Researcher: The target is a serine/threonine protein kinase from Mycobacterium colombiense, possibly just one domain: MQGALRYYATMMMETNNPRTPTEAGQAVVAYRDAAAAQAQLEKIQAIWHQCANSAMTLLPAPDKKGNVAVALTVMAPVDAGGGISTIEVIAQQLSPRLGTYRAIAAKNNVLVDVMILMAETRGRGPQSALDITNFILNKIPG

The starting design is a 65-residue minibinder: EDTITIEVEFFYVFPDGTIVYKELTFTLPKKEKGEISRKTKTVTVKDPDGEEVTVKVTVEYMELD

Co-folded model of the target and the binder:
Amino acid sequence: MQGALRYYATMMMETNNPRTPTEAGQAVVAYRDAAAAQAQLEKIQAIWHQCANSAMTLLPAPDKKGNVAVALTVMAPVDAGGGISTIEVIAQQLSPRLGTYRAIAAKNNVLVDVMILMAETRGRGPQSALDITNFILNKIPG
Amino acid sequence: EDTITIEVEFFYVFPDGTIVYKELTFTLPKKEKGEISRKTKTVTVKDPDGEEVTVKVTVEYMELD
Repeated sequence: MQGALRYYATMMMETNNPRTPTEAGQAVVAYRDAAAAQAQLEKIQAIWHQCANSAMTLLPAPDKKGNVAVALTVMAPVDAGGGISTIEVIAQQLSPRLGTYRAIAAKNNVLVDVMILMAETRGRGPQSALDITNFILNKIPG
Repeated sequence: EDTITIEVEFFYVFPDGTIVYKELTFTLPKKEKGEISRKTKTVTVKDPDGEEVTVKVTVEYMELD
């Protein structure tokens, strides 16, 4: 995070439903100026485009017994308008299937990065990430 | 005691796409530059059917420069 002055993040994890865990988080990074925030946004967008339509394997933690490798599919990133980019990563071999939905944007000197992990069929996760991102952006002056 | 107080909005997303927004106040130990200050709270929210869901909320804060 070159040029970052402050970092703030929240992470939320549901504890009641171990079979269908839900996680949501946001990171807000204040940069020295708007150009620095925009540069970081463009760097992340470029990385997402490089990983588009790829497969990866999430390896089990080496100190946990019984863990199984999880196959992930990285979907193509989407320009959601308003300077917001979204991406989905789906764990296809799980039942129910789990998705990770991310959205990033920059406004003034601030970068916003939202992540949602949930058991969901397609179509709802990306919109939820977008809605949260817009909520946060509306609180940023400019 | 050397602390910082942060008001945060956290978001909980239900499987039907419903989002609950809640505001919490965290008091965190003040740390050195480059060091993460972190705190976790457990809160209860209600789902769209009125059933309680227990949620752990973690806040991280760091001065970088």

How does it sit?

Modeller: Its fourth strand pairs, backbone to backbone, along the target's Leu5 to Thr15. Its first two strands cover the neighbouring sheet and a target helix bearing Ile132, Phe135 and Lys139. All structures and binding effects here come from evaluating computed models, not from measurement.

Researcher: What about Tyr12→Phe + Met62→Leu + Leu64→Ile? Binder Tyr12 touches target Met12 and Thr22 and hydrogen-bonds to Glu14. Binder Met62 and Leu64 pair with target Tyr7 and Leu5.

Modeller: The variant is predicted to be neutral. Phe12 meets target Pro21 instead, and both backbone pairings lapse. The contacts don't explain why those losses are tolerated.

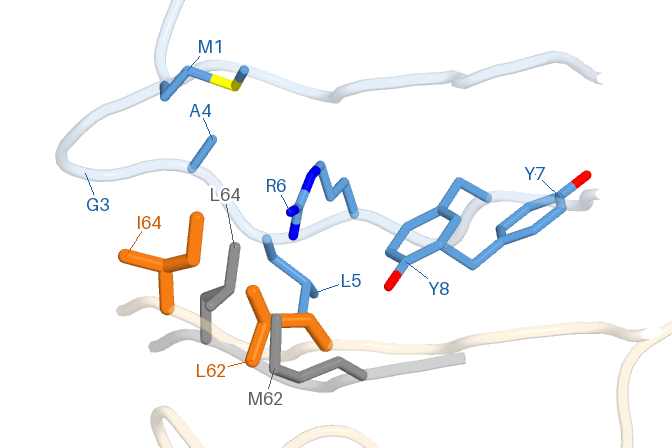
Met62→Leu and Leu64→Ile near target Ala4 to Tyr7, with old side chains gray, new ones orange and target residues blue. These views use one predicted model apiece and draw its polar contacts as dashes; the description keeps to bonds found in a majority of the models.

Researcher: And Val8→Ile? This first-strand valine rests on target Tyr8 and Thr10.

Modeller: Predicted binding is about the same. Isoleucine keeps only Thr10, so its extra carbon apparently adds nothing useful.

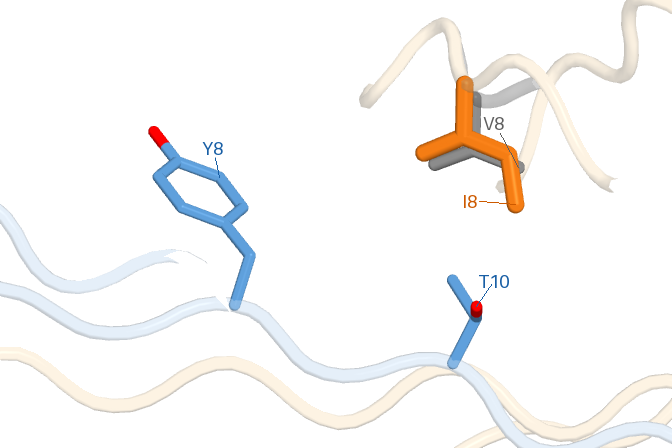
Val8→Ile beside target Tyr8 and Thr10.

Researcher: Take Val8→Glu + Val13→Ser + Glu63→Lys. Binder Val13 lies against target Ile116 and Met118, and binder Glu63 against target Arg6.

Modeller: The predicted effect is neutral. Glu8 has no lasting contact, and Lys63 stays on target Arg6. Ser13 keeps target Ile116 and hydrogen-bonds to Ser128, perhaps offsetting lost nonpolar contact.

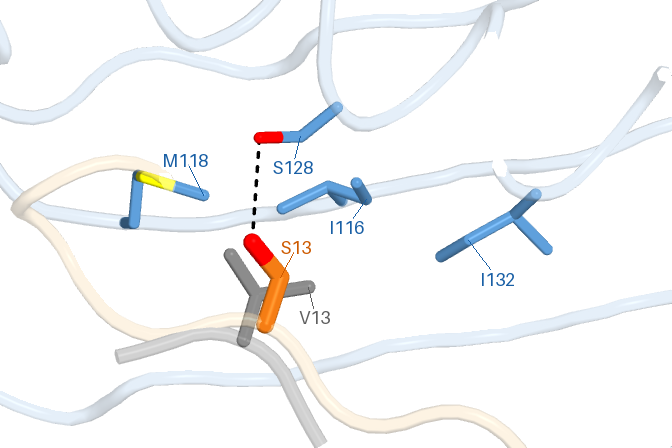
Val13→Ser among target Ile116, Met118 and Ser128.

Researcher: How about Glu9→Lys + Tyr21→Arg + Glu63→Asn? Binder Glu9 forms a salt bridge with target Lys139, and both it and second-strand Tyr21 touch target Phe135.

Modeller: This is expected to reduce affinity, and no reliable pose emerges. New positive charges near target Lys139 could be repelled, but no edit can be singled out.

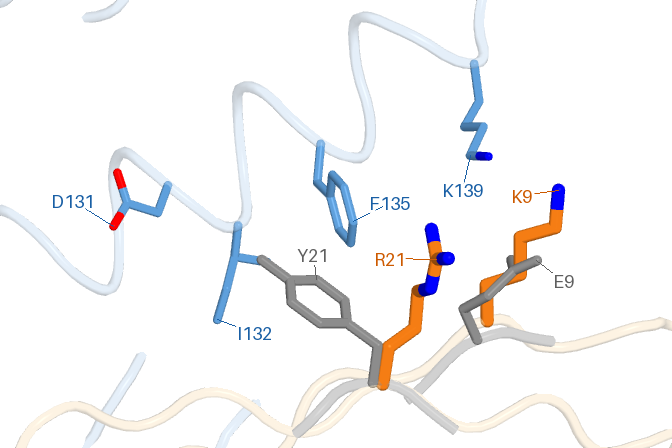
Glu9→Lys and Tyr21→Arg near target Phe135 and Lys139.

Researcher: What of Phe11→Arg + Ile19→Val + Glu63→Arg? Binder Phe11 nestles against target Gln26, Ile132, Phe135 and Ile136, and binder Ile19 against target Ser128 and Ile132.

Modeller: The modelled interaction gets much weaker, with no trustworthy placement. Burying arginine in a nonpolar patch is a plausible cause, though it isn't tested alone.

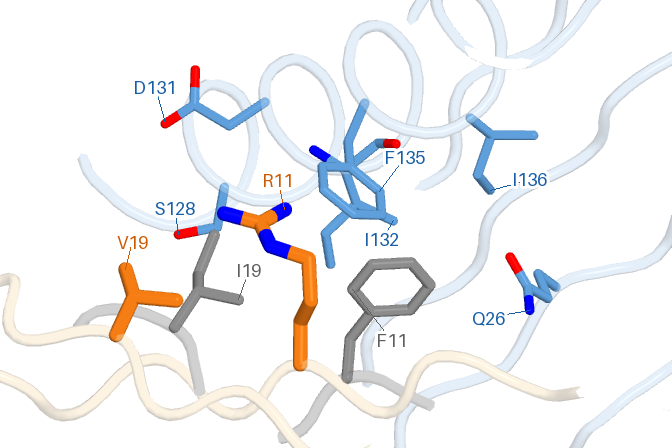
Phe11→Arg and Ile19→Val near target Ile132 and Phe135, with the variant overlaid on the earlier pose.

Researcher: Suppose Val8→Tyr puts a ring where valine meets target Tyr8 and Thr10?

Modeller: Affinity is expected to hold steady. The ring touches only Thr10, suggesting a permissive position with little to gain from bulk.

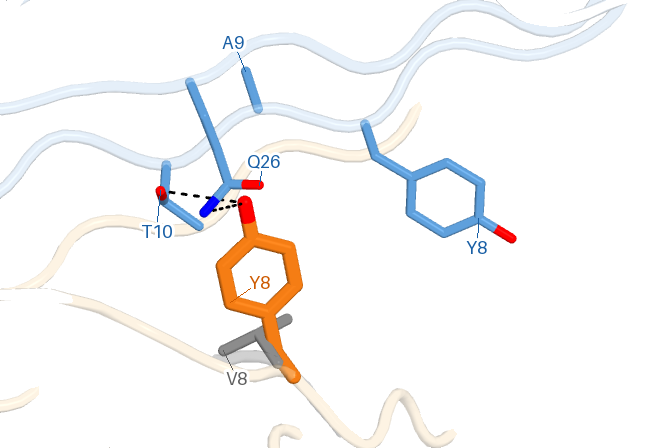
Val8→Tyr beside target Tyr8 and Thr10.

Researcher: And Phe11→Ile alone, where the ring sits against the target helix and Gln26?

Modeller: That is predicted to be neutral. Isoleucine loses target Ile136 but keeps Ile132, Phe135 and Gln26, adding a backbone hydrogen bond to Gln26. A nonpolar side chain seems sufficient, aromatic or not.

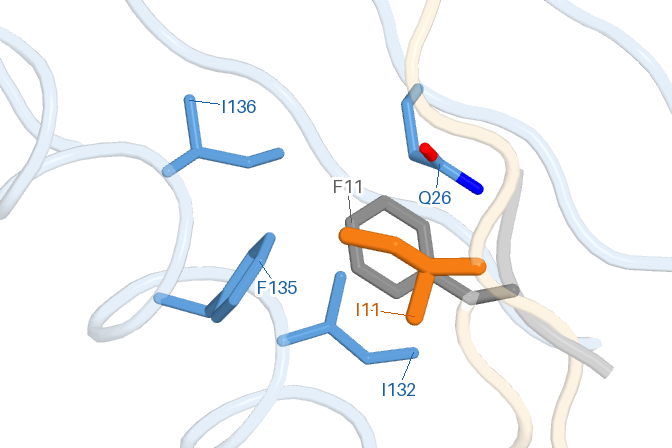
Phe11→Ile against target Gln26, Ile132, Phe135 and Ile136.

Researcher: What does Ile4→Lys do? This first-strand isoleucine has no stable contact with the target.

Modeller: It is predicted to boost binding, so the variant becomes the parent sequence. Lysine makes no lasting contact either. Binder Phe11 now reaches target Met12 and Val114, and binder Tyr12 hydrogen-bonds to the target's Thr22 backbone. The effect looks indirect, and its cause is unclear.

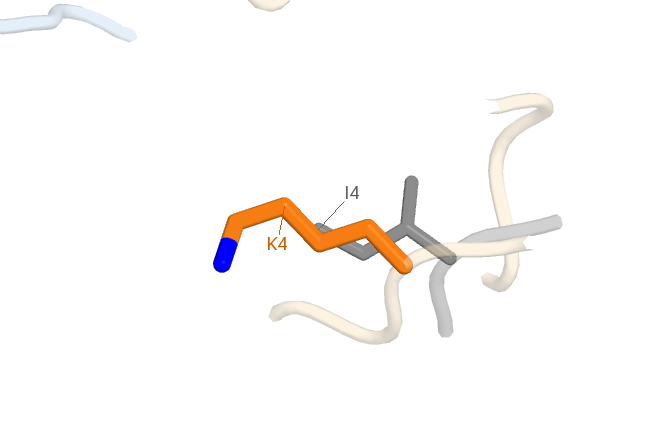
Ile4→Lys, with no target residue near enough to draw.

Researcher: Consider Glu9→Leu + Asp47→Asn + Glu63→Asp. Binder Glu9 now lies against target Phe135, Ile136 and Lys139. Third-strand Asp47 makes no regular contact, and Glu63 touches target Arg6.

Modeller: The predicted effect is positive, and all three join the parent sequence. Leu9 keeps target Phe135, Ile136 and a backbone hydrogen bond to Gln26. Asn47 stays clear, and Asp63 only grazes target Leu5 and Arg6. Leucine plausibly suits that nonpolar surface better than a charge does, but the credit can't be divided.

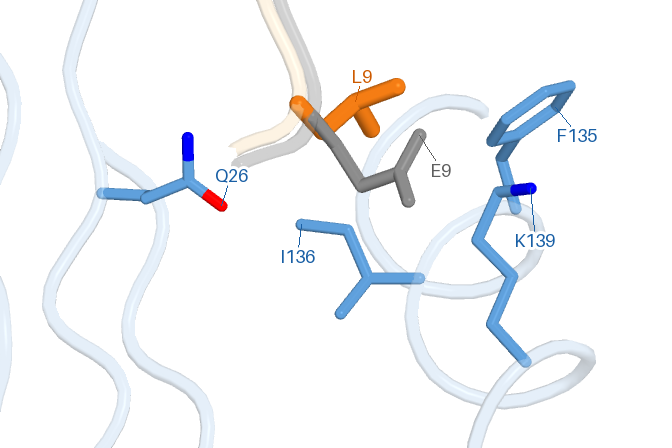
Glu9→Leu near target Gln26, Phe135, Ile136 and Lys139.

Researcher: What about Val8→Phe + Tyr21→Asp + Glu52→Asp? Binder Val8 still meets target Tyr8 and Thr10, Tyr21 covers target Ile132 and Phe135, and Glu52 brushes target Asn16.

Modeller: This is predicted to diminish binding sharply. Phe8 keeps both partners, but neither aspartate engages, and binder Leu9 leaves the helix. Since position 8 tolerates tyrosine, losing the ring at 21 is the likelier cause, though that isn't isolated.

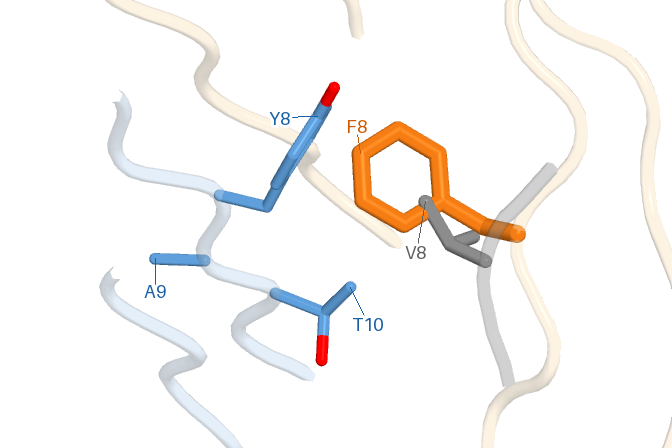
Val8→Phe beside target Tyr8, Ala9 and Thr10.

Researcher: And Val53→Ala? This fourth-strand valine leans on target Glu14.

Modeller: The modelled interaction gets weaker. Alanine still touches Glu14, while binder Phe11 loses target Val114. Valine's branched side chain may support the strand and fill the space better.

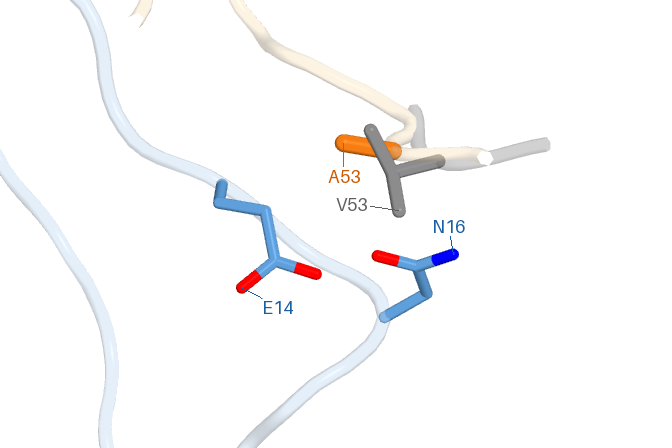
Val53→Ala near target Glu14 and Asn16.

Researcher: Take Tyr12→Leu + Glu23→Thr + Asp65→Glu. Binder Tyr12 touches target Met12 and hydrogen-bonds to Glu14 and Thr22. Binder Glu23 has a salt bridge to target Lys139, and terminal Asp65 pairs with target Leu5.

Modeller: The variant is predicted to be strongly deleterious. Leu12 touches target Met12 and Pro21 without those hydrogen bonds, Thr23 loses the salt bridge, and Glu65 keeps its pairing. Either the smaller side chain at 12 or the missing charge at 23 could matter.

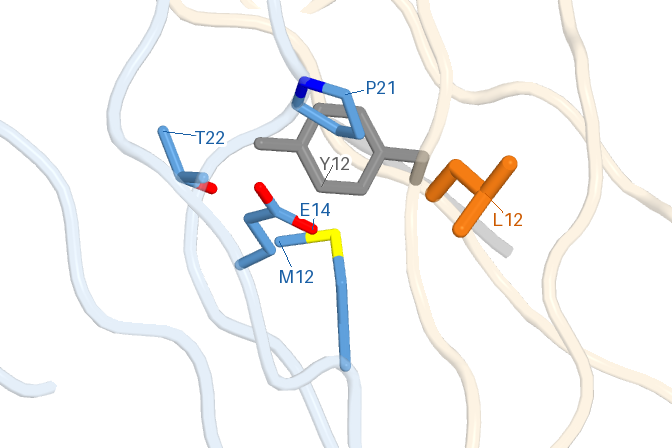
Tyr12→Leu among target Met12, Glu14, Pro21 and Thr22.

Researcher: What about Tyr12→Phe by itself, removing the hydroxyl from the ring that meets target Met12, Glu14 and Thr22?

Modeller: The predicted effect is negative. The pose shifts, Phe12 touches only target Pro21, and binder Phe10 and Phe11 leave target Met12. The hydroxyl may help hold tyrosine in place. This edit was tolerated earlier, with other edits and a different parent sequence, so context seems to matter.

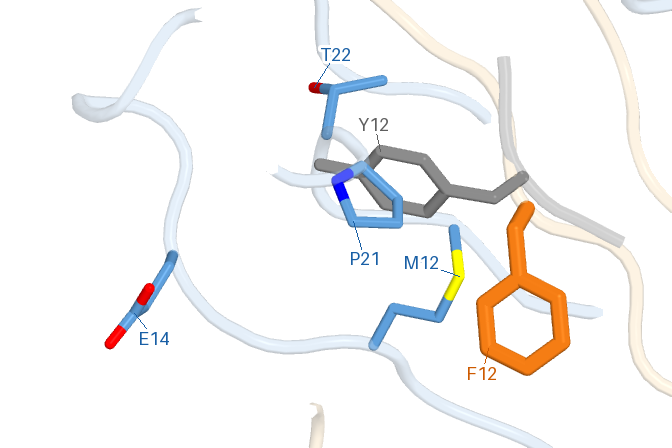
Tyr12→Phe among target Met12, Glu14, Pro21 and Thr22.

Researcher: And Asp49→Lys, in a binder loop with no persistent target contact?

Modeller: Predicted affinity is essentially unchanged. Lysine also stays clear, so the reversed charge probably has little to act on.

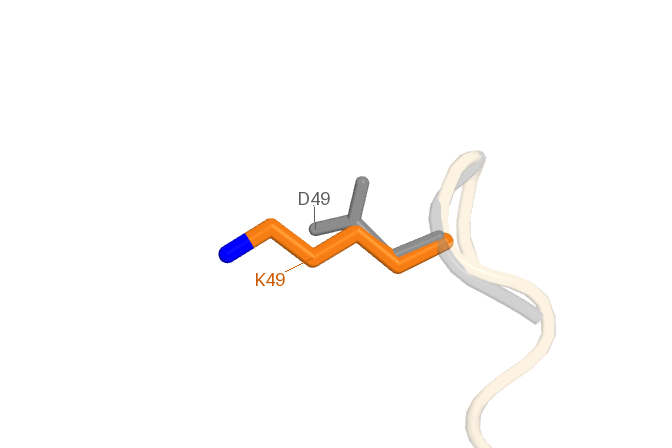
Asp49→Lys, with no target residue within drawing range.

Researcher: How about Tyr21→Trp + Leu64→Val + Asp65→Glu? Binder Tyr21 covers target Ile132 and Phe135, Leu64 touches target Ala4, Leu5 and Arg6, and Asp65 pairs with target Leu5.

Modeller: This is expected to reduce affinity. Trp21 keeps both partners and Val64 loses target Arg6. Glu65 gives up its backbone pairing but gains a salt bridge to target Arg32. A loosened tail could be responsible, as could the bulkier ring.

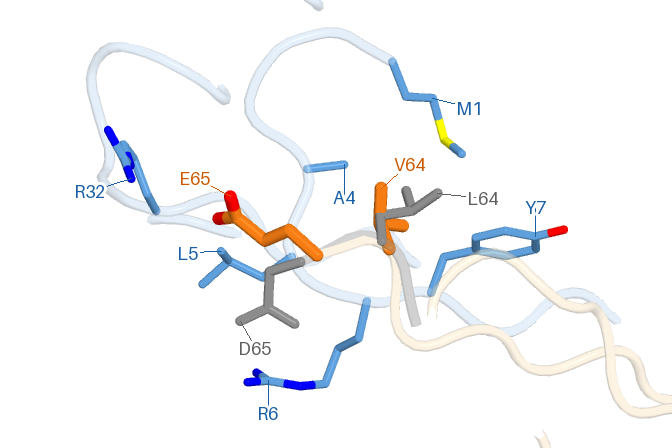
Leu64→Val and Asp65→Glu near target Ala4, Leu5, Arg6 and Arg32.

Researcher: And Tyr12→Trp, where tyrosine spans target Met12, Glu14 and Thr22?

Modeller: It is expected to enhance affinity, and this variant becomes the parent sequence. Tryptophan keeps those partners and adds target Met13, Glu23 and Ala24, while binder Pro15 gains a backbone hydrogen bond to target Arg124. The broader ring probably more than repays tyrosine's lost hydrogen bonds.

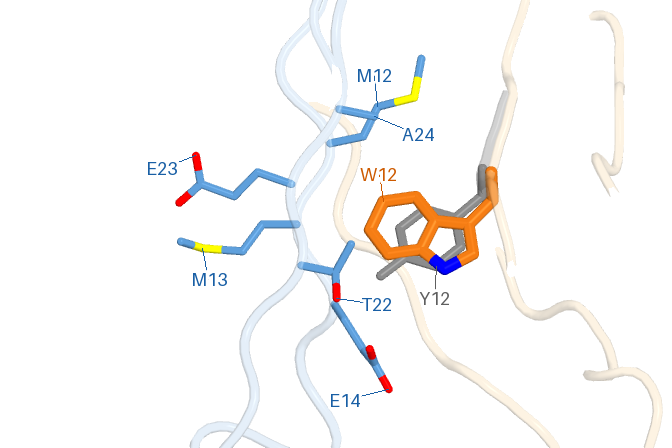
Tyr12→Trp against target Met12 to Glu14 and Thr22 to Ala24.

Researcher: Which design comes out best overall?

Modeller: That one, carrying Ile4→Lys + Glu9→Leu + Tyr12→Trp + Asp47→Asn + Glu63→Asp. It is predicted to bind far better than the start, with a confidently modelled interface: EDTKTIEVLFFWVFPDGTIVYKELTFTLPKKEKGEISRKTKTVTVKNPDGEEVTVKVTVEYMDLD

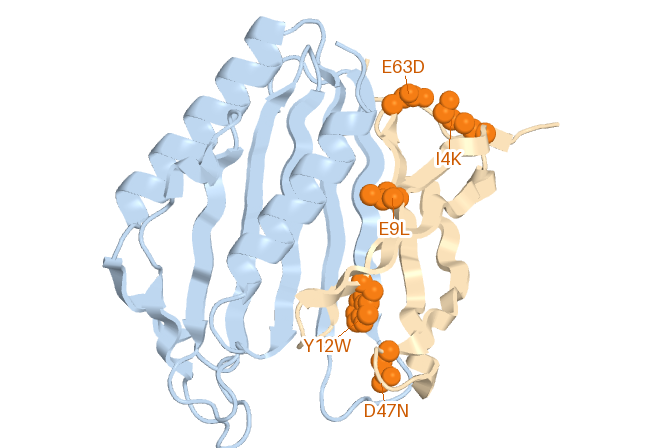
The final complex, with the target pale blue, the binder pale orange and changed side chains as orange spheres.

Researcher: So what does this target want from a binder?

Modeller: The predictions favor a strand, binder positions 54 to 65, paired along the target's sheet edge, with valine over alanine just before it at 53. They favor nonpolar side chains at binder 9, 11 and 19 and tyrosine at 21, covering the helix around target Ile132 and Phe135. Binder Glu23 supplies a partner for target Lys139. At binder 12, tryptophan does best, lying broadly across the target's sheet. Binder 8 and 49 are permissive, and lysine at 4 helps for unclear reasons.

They disfavor phenylalanine or leucine at 12, positive charge at 9 or 11, and either charge at 21, although the evidence on leucine and on those charges comes only from combined edits.